Scientist: A histidine lines the heme pocket of our target, leghemoglobin from Phaseolus vulgaris, and a minibinder is modelled against it.

The target sequence is: GAFTEKQEALVNSSWEAFKGNIPQYSVVFYTSILEKAPAAKNLFSFLANGVDPTNPKLTAHAESLFGLVRDSAAQLRANGAVVADAALGSIHSQKALNDSQFLVVKEALLKTLKEAVGDKWTDELSTALELAYDEFAAGIKKAYA

The starting binder is: NKPRSILISLYLIMLAMNEDQPDFTPEEKEEIKAELREYIEIAKADGDTELVEDLKAAIKMLN

Modelled complex:
Amino acid sequence: GAFTEKQEALVNSSWEAFKGNIPQYSVVFYTSILEKAPAAKNLFSFLANGVDPTNPKLTAHAESLFGLVRDSAAQLRANGAVVADAALGSIHSQKALNDSQFLVVKEALLKTLKEAVGDKWTDELSTALELAYDEFAAGIKKAYA
Amino acid sequence: NKPRSILISLYLIMLAMNEDQPDFTPEEKEEIKAELREYIEIAKADGDTELVEDLKAAIKMLN
């Protein structure tokens, strides 16, 4: 595929920055999500008592999600595509999901990684992250089709 | 690690964004609930009991 070794290295560097303070960046991410989707507080037990950096469920969930995007960059580099779990591919209710919801998650993820990377943030890194996330999202959308 | 549980959780976050838009037809609601029931079975297989309860709450929200 078009995804380059340099782009994967940039995504990996942002992942290392995130891991430098998972509790802090988990809070940034879920705070951003709740600004756009306040009802999520009432759906998720790990959010029920607020966005708490000491909650191990919250930080583990964030670490796993950001790790999936890092893994998607590796898949994109190695295989030219991101493949979602096949068990989720039998789902056909596209009306519950749309591009704006994936965009909200994308913006929260990018805001979080920009904060984690700080003054080392570049347009090249932003482009690499957007490509990796967009392919991750495309893999999910294809699995739902 | 439980990548399927994280993908299910992402689906729930996105579903929550539709809370204030009650334009789903009865048929669409039943399709979404059927999917949530499939997700419940995945979460059970992964041992994620909190996600199972969150998925049940989402089904109740659609009723």
């Amino acid at each position: 595929g078009a995804f380059t070794e340099k782009q994967e290295a940039l995504v990996n560097s942002s992942w290392e920055a995130f891991k430098g303070n998972i509790p802090q960046y988990s809070v940034v991410f879920y705070t951003s999500i709740l600004e756009k989707a306040p009802a999520a507080k009432n759906l998720f037990s790990f959010l029920a008592n607020g966005v708490d950096p000491t909650n191990p469920k919250l930080t583990a969930h964030a670490e796993s999600l950001f790790g999936l995007v890092r893994d998607s960059a590796a898949q994109l580099r190695a295989n030219g595509a991101v493949v979602a779990d096949a068990a989720l591919g039998s789902i056909h209710s596209q009306k519950a999901l749309n591009d704006s919801q994936f965009l909200v998650v994308k913006e929260a993820l990018l805001k979080t990684l920009k904060e984690a990377v700080g003054d080392k943030w570049t347009d090249e890194l932003s482009t690499a992250l957007e490509l990796a996330y967009d392919e991750f999202a495309a893999g999910i959308k294809k699995a739902y089709a | 690690n439980k990548p399927r549980s994280i993908l299910i959780s992402l689906y729930l976050i996105m579903l929550a964004m539709n809370e204030d838009q009650p334009d789903f037809t009865p048929e669409e609601k039943e399709e979404i609930k059927a999917e949530l029931r499939e997700y419940i079975e995945i979460a059970k297989a992964d041992g994620d009991t909190e996600l199972v309860e969150d998925l049940k709450a989402a089904i109740k929200m659609l009723n």

Colleague: That is target His61, beside the binder's first helix. Every structure and effect here is computed, not measured. Each variant mutates the template, meaning the best binder so far.

Scientist: Binder Ile6 touches target His61, Ser64, Leu65 and Leu68, and binder Leu7 touches target Leu68, Leu88, Phe136 and Ile140. Does I6M/L7A leave binding intact?

Colleague: Yes, predicted binding is essentially untouched, and the template stays. Met6 keeps the same partners. Ala7 retains only Ile140 but adds a backbone hydrogen bond to target Tyr144, perhaps offsetting the lost packing.

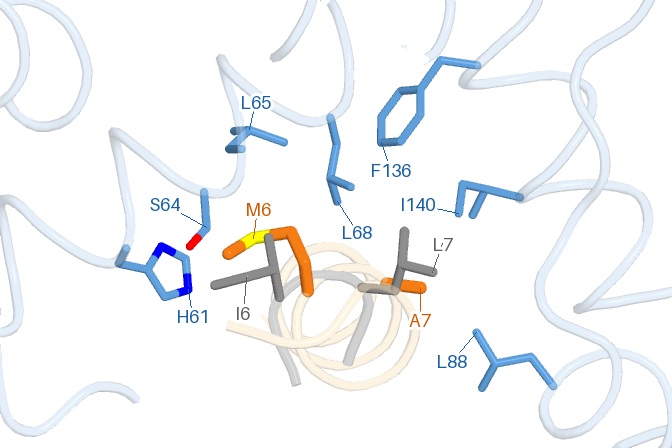
I6M/L7A near target His61, Leu68 and Ile140, with old side chains gray, new ones orange and target residues blue. Only one of the repeated predictions is pictured each time, with dashes for its possible hydrogen bonds; some don't hold up in repeat predictions, and the text doesn't count them.

Scientist: I only have budget for improvements. Does I6M/D54E qualify? Binder Asp54, in the third helix, touches target Leu43 and Phe44 and hydrogen-bonds to Ser45's backbone.

Colleague: It qualifies; predicted binding rises sharply, making this the template. Met6 keeps its partners and Glu54 only Phe44, while binder Met14 gains target Val105 and binder Ala57 gains target Leu43. The longer side chains may seat the helices better, though neither earns the credit alone.

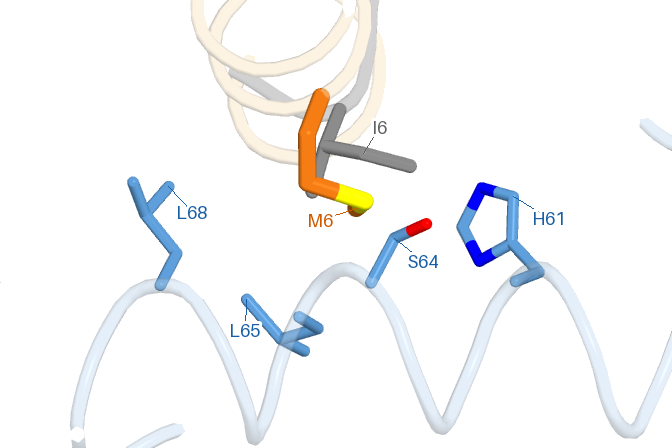
I6M among target His61, Ser64, Leu65 and Leu68.

Scientist: Is L7A/M17L stronger or weaker than the template? Besides trimming Leu7, it replaces binder Met17, which touches target Ala37, Gln101 and Val104.

Colleague: Weaker, as modelled. Leu17 adds target Lys36, but Ala7 reaches only target Leu88. Either mutation could be responsible.

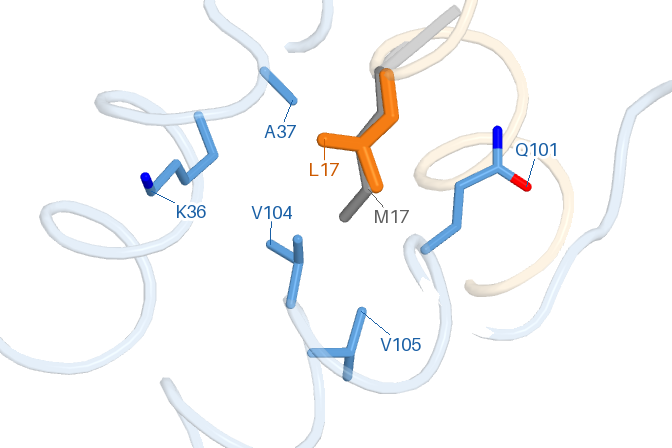
M17L beside target Lys36, Ala37, Gln101 and Val104.

Scientist: Binder Leu10 rests against target Val105 and Phe136, and binder Tyr11 against target Leu97. Is L10Q/Y11T predicted to be an improvement?

Colleague: No, a large step backward, with no reliable placement of the binder. Burying polar glutamine among hydrophobic residues is a plausible cost.

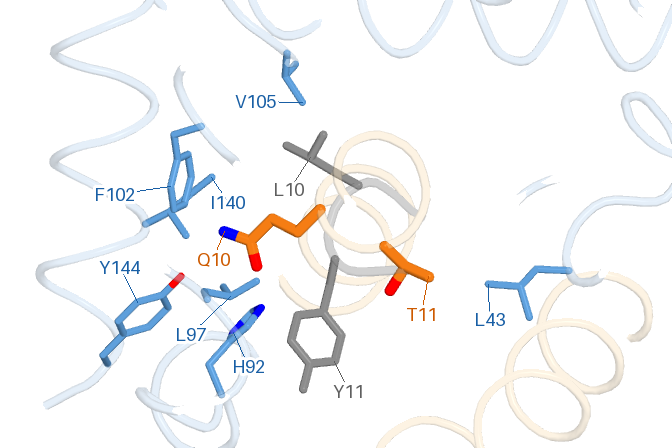
L10Q/Y11T overlaid on the template's pose, near target Leu97, Phe102 and Val105.

Scientist: Binder Leu12 and Glu54 both touch target Phe44. Is L12F/E54W an upgrade or a downgrade?

Colleague: A steep predicted downgrade. The binding geometry is uncertain, but two large rings may crowd Phe44.

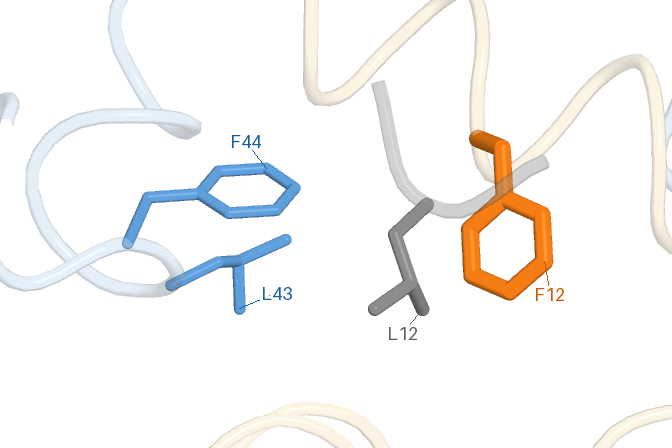
L12F overlaid on the template's pose, beside target Leu43 and Phe44.

Scientist: Does M6I/M14I leave binding intact? Binder Met6 lies against target His61 and its neighbours, and binder Met14 against target Leu97, Gln101, Phe102 and Val105.

Colleague: No, it severely impairs predicted binding. Ile6 loses His61, while Ile14 loses Val105 and a backbone hydrogen bond to Gln101. Isoleucine branches near the backbone and may lack methionine's flexible reach.

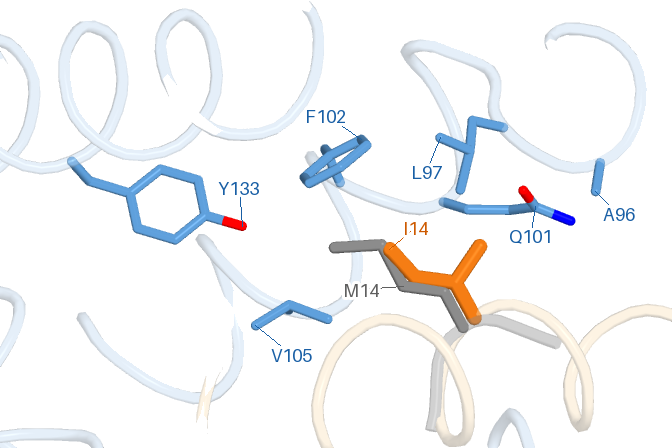
M14I among target Leu97, Gln101, Phe102 and Val105.

Scientist: Binder Tyr11 touches target Leu97, and binder Glu28, in the second helix, just grazes target Lys95. Does Y11L/E28I qualify for my budget?

Colleague: It doesn't; predicted binding goes down. Leu11 keeps Leu97 and adds target Tyr144, and Ile28 rests against Lys95, so the contacts don't explain the decline. Losing a negative charge near that lysine might matter.

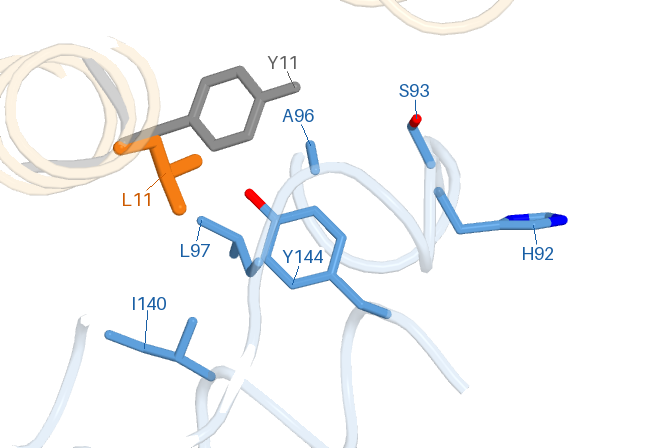
Y11L near target Ala96, Leu97 and Tyr144.

Scientist: Is L12I/E28Y stronger or weaker? It replaces binder Leu12, against target Phe44, and that same glutamate near target Lys95.

Colleague: Much weaker, as modelled. Ile12 adds target Leu43, and Tyr28 hydrogen-bonds to the target backbone at Lys95 and Ala96. However, binder Leu7 loses target Leu68 and binder Phe24 loses target Ala96, suggesting that local gains disturb the wider fit.

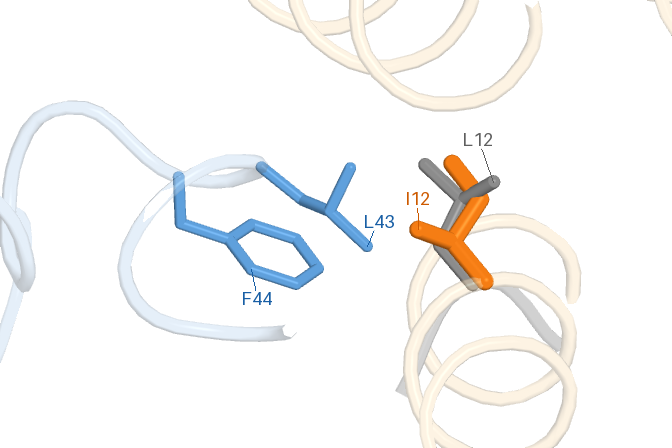
L12I beside target Leu43 and Phe44.

Scientist: Binder Met17 meets target Ala37, Gln101 and Val104, while binder Asn18 hydrogen-bonds to target Gln101 and Ala96's backbone. Is M17Q/N18Q predicted to be an improvement?

Colleague: No, a long step backward, without a dependable bound structure. Glutamine may be too polar at 17, or too long to preserve the hydrogen bonds at 18.

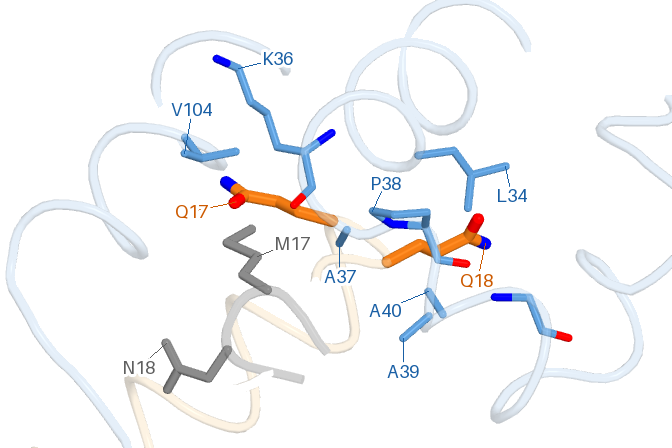
M17Q/N18Q overlaid on the template's pose, near target Lys36, Ala37 and Val104.

Scientist: Is M14L/A16M an upgrade or a downgrade? Binder Met14 sits by target Leu97 and Phe102, and binder Ala16 against target Ala39 and Ala40.

Colleague: A major predicted downgrade. The new contacts are uncertain, but methionine may not fit where alanine lay close to the target.

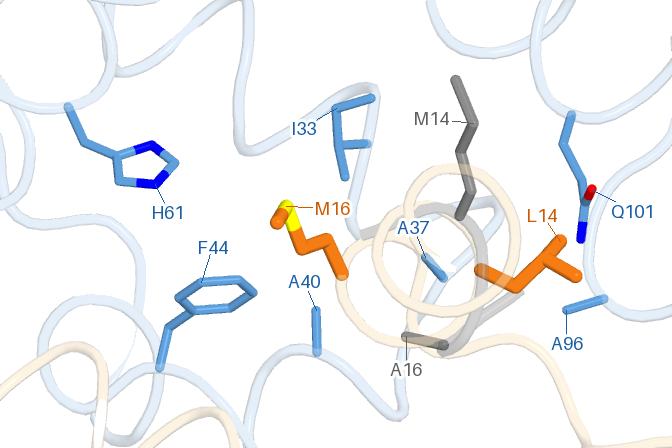
M14L/A16M overlaid on the template's pose, near target Ala37, Ala40 and Gln101.

Scientist: Binder Ile13 touches target Ile33 and Phe44, and binder Phe24, in a loop, touches target Ala96. Does I13M/F24T leave binding intact?

Colleague: No, it impairs predicted binding. Met13 keeps both partners, but Thr24 makes no lasting contact, and binder Ala57 loses target Leu43. Reduced packing is a likely cause.

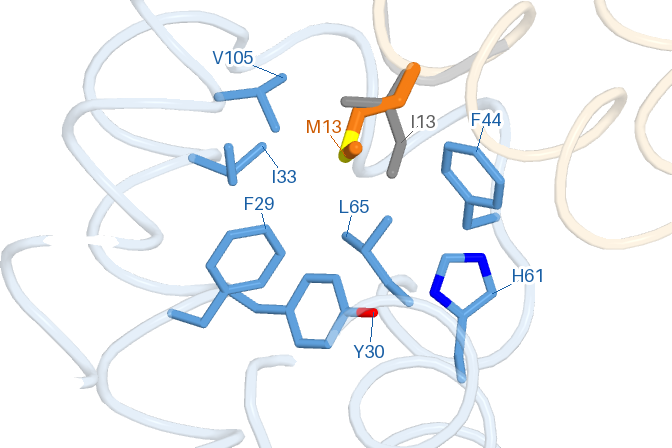
I13M near target Ile33, Phe44 and His61.

Scientist: Does F24W/Y39F qualify for my budget? Binder Phe24 meets target Ala96, and binder Tyr39, in the second helix, meets target Leu88 and Ile91.

Colleague: It qualifies; predicted binding goes up, and this becomes the template. Trp24 lies against target Lys95 and hydrogen-bonds to its backbone, while Phe39 keeps only Leu88. Tryptophan's ring offers a donor that phenylalanine lacks, which may help, though either mutation could contribute.

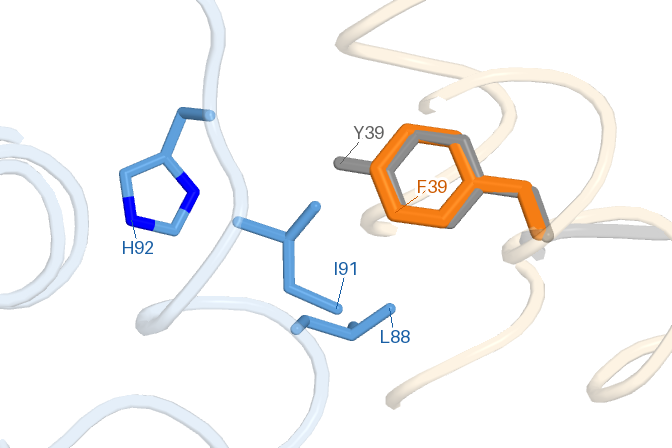
Y39F beside target Leu88, Ile91 and His92.

Scientist: Is S9W/M14S/E28N/E38M stronger or weaker? Binder Ser9 hydrogen-bonds to target His61, Met14 touches target Leu97, Gln101 and Phe102, Glu28 meets target Lys95, and Glu38 brushes target Ile91.

Colleague: Far weaker in the prediction, and the binder shifts. Trp9 trades His61 for target Phe44, Ser14 keeps only Gln101, Asn28 loses contact, and Met38 grazes target His92. Added bulk at 9 and lost bulk at 14 may unseat the first helix.

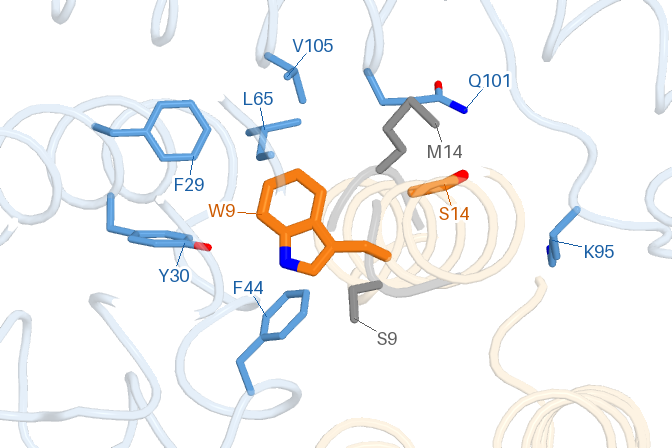
S9W/M14S near target Phe44, Leu65 and Gln101.

Scientist: Binder Met6 sits by target His61 and Leu68, and binder Glu54 by target Phe44. Is restoring the starting residues with M6I/E54D predicted to be an improvement?

Colleague: No, a step backward. Ile6 keeps the same partners and Asp54 regains target Leu43 and Ser45, but binder Ala57 loses Leu43. The shorter pair may seat the third helix less well.

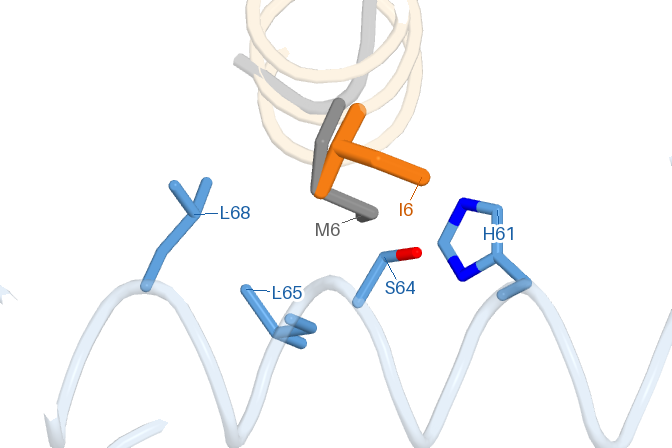
M6I among target His61, Ser64, Leu65 and Leu68.

Scientist: Binder Met14 and Met17 both touch target Gln101 and nearby hydrophobic residues. Is M14L/M17L an upgrade or a downgrade?

Colleague: A predicted downgrade. Both leucines keep the old partners, and Leu17 adds target Lys36, so the contacts leave this unexplained. Unbranched methionine may simply fit better.

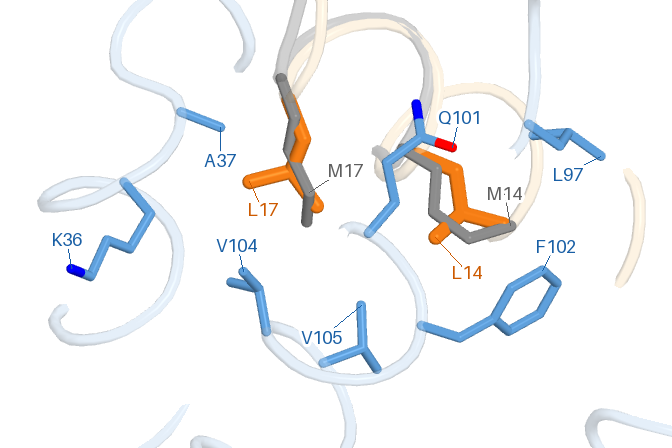
M14L/M17L near target Lys36, Leu97, Gln101 and Val104.

Scientist: Does L7A/Q21I/I32T/E35D leave binding intact? Binder Leu7 meets the hydrophobic patch around target Ile140, Gln21 has no regular partner, Ile32 touches target Ala96, and Glu35 lies along target Ile91, His92 and Ser93.

Colleague: Yes, and it improves predicted binding, giving a new template. Thr32 hydrogen-bonds to Ser93, and Asp35 keeps the bonds to the target backbone while adding one to His92's side chain. Ala7 keeps Ile140 and bonds through its backbone to target Tyr144; Ile21 stays off the interface. Short polar groups may suit this target loop, but no mutation is isolated.

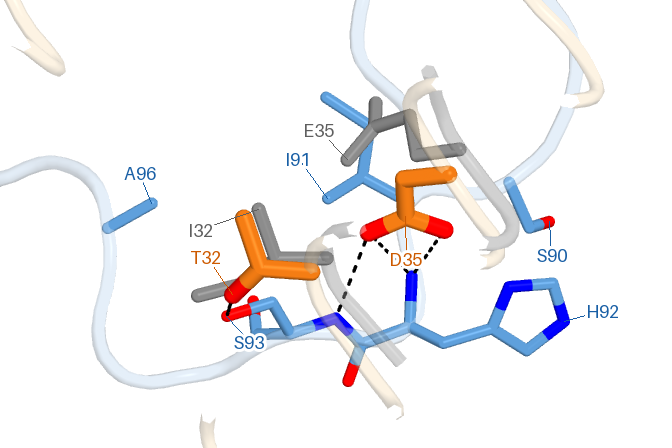
I32T/E35D beside target Ile91, His92, Ser93 and Ala96.

Scientist: Which design is best overall?

Colleague: That last variant, predicted to bind far better than the start. It carries I6M/L7A/Q21I/F24W/I32T/E35D/Y39F/D54E.

Its sequence is: NKPRSMAISLYLIMLAMNEDIPDWTPEEKEETKADLREFIEIAKADGDTELVEELKAAIKMLN

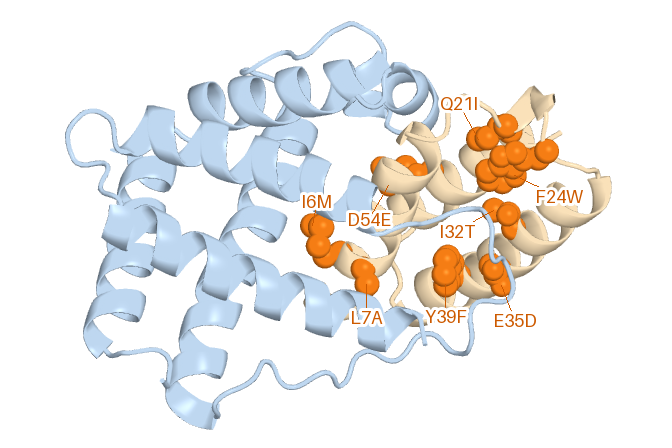
The final complex, with the target pale blue, the binder pale orange and side chains that differ from the start as orange spheres.

Scientist: So what does this target want from a binder?

Colleague: The predictions favor a largely hydrophobic first helix, with flexible methionines at 6, 14 and 17, Leu10 against target Phe136, Tyr11 against target Leu97, and Leu12 and Ile13 against target Phe44. Binder Ser9, bonded to target His61, and binder Ala16 stay small, while Ala7 appears in level, worse and better variants alike.

Around that helix, they favor binder Trp24 and Glu28 by target Lys95, short polar residues at 32 and 35 by target His92 and Ser93, binder Phe39 by target Leu88, and binder Glu54 combined with Met6. Since mutations came in groups, these preferences are inferences. The predictions argue against polar replacements at 10, 14 and 17, branched substitutes for the methionines, losing the ring at 11 or 24, and bulky additions at 9, 12, 16 or 54.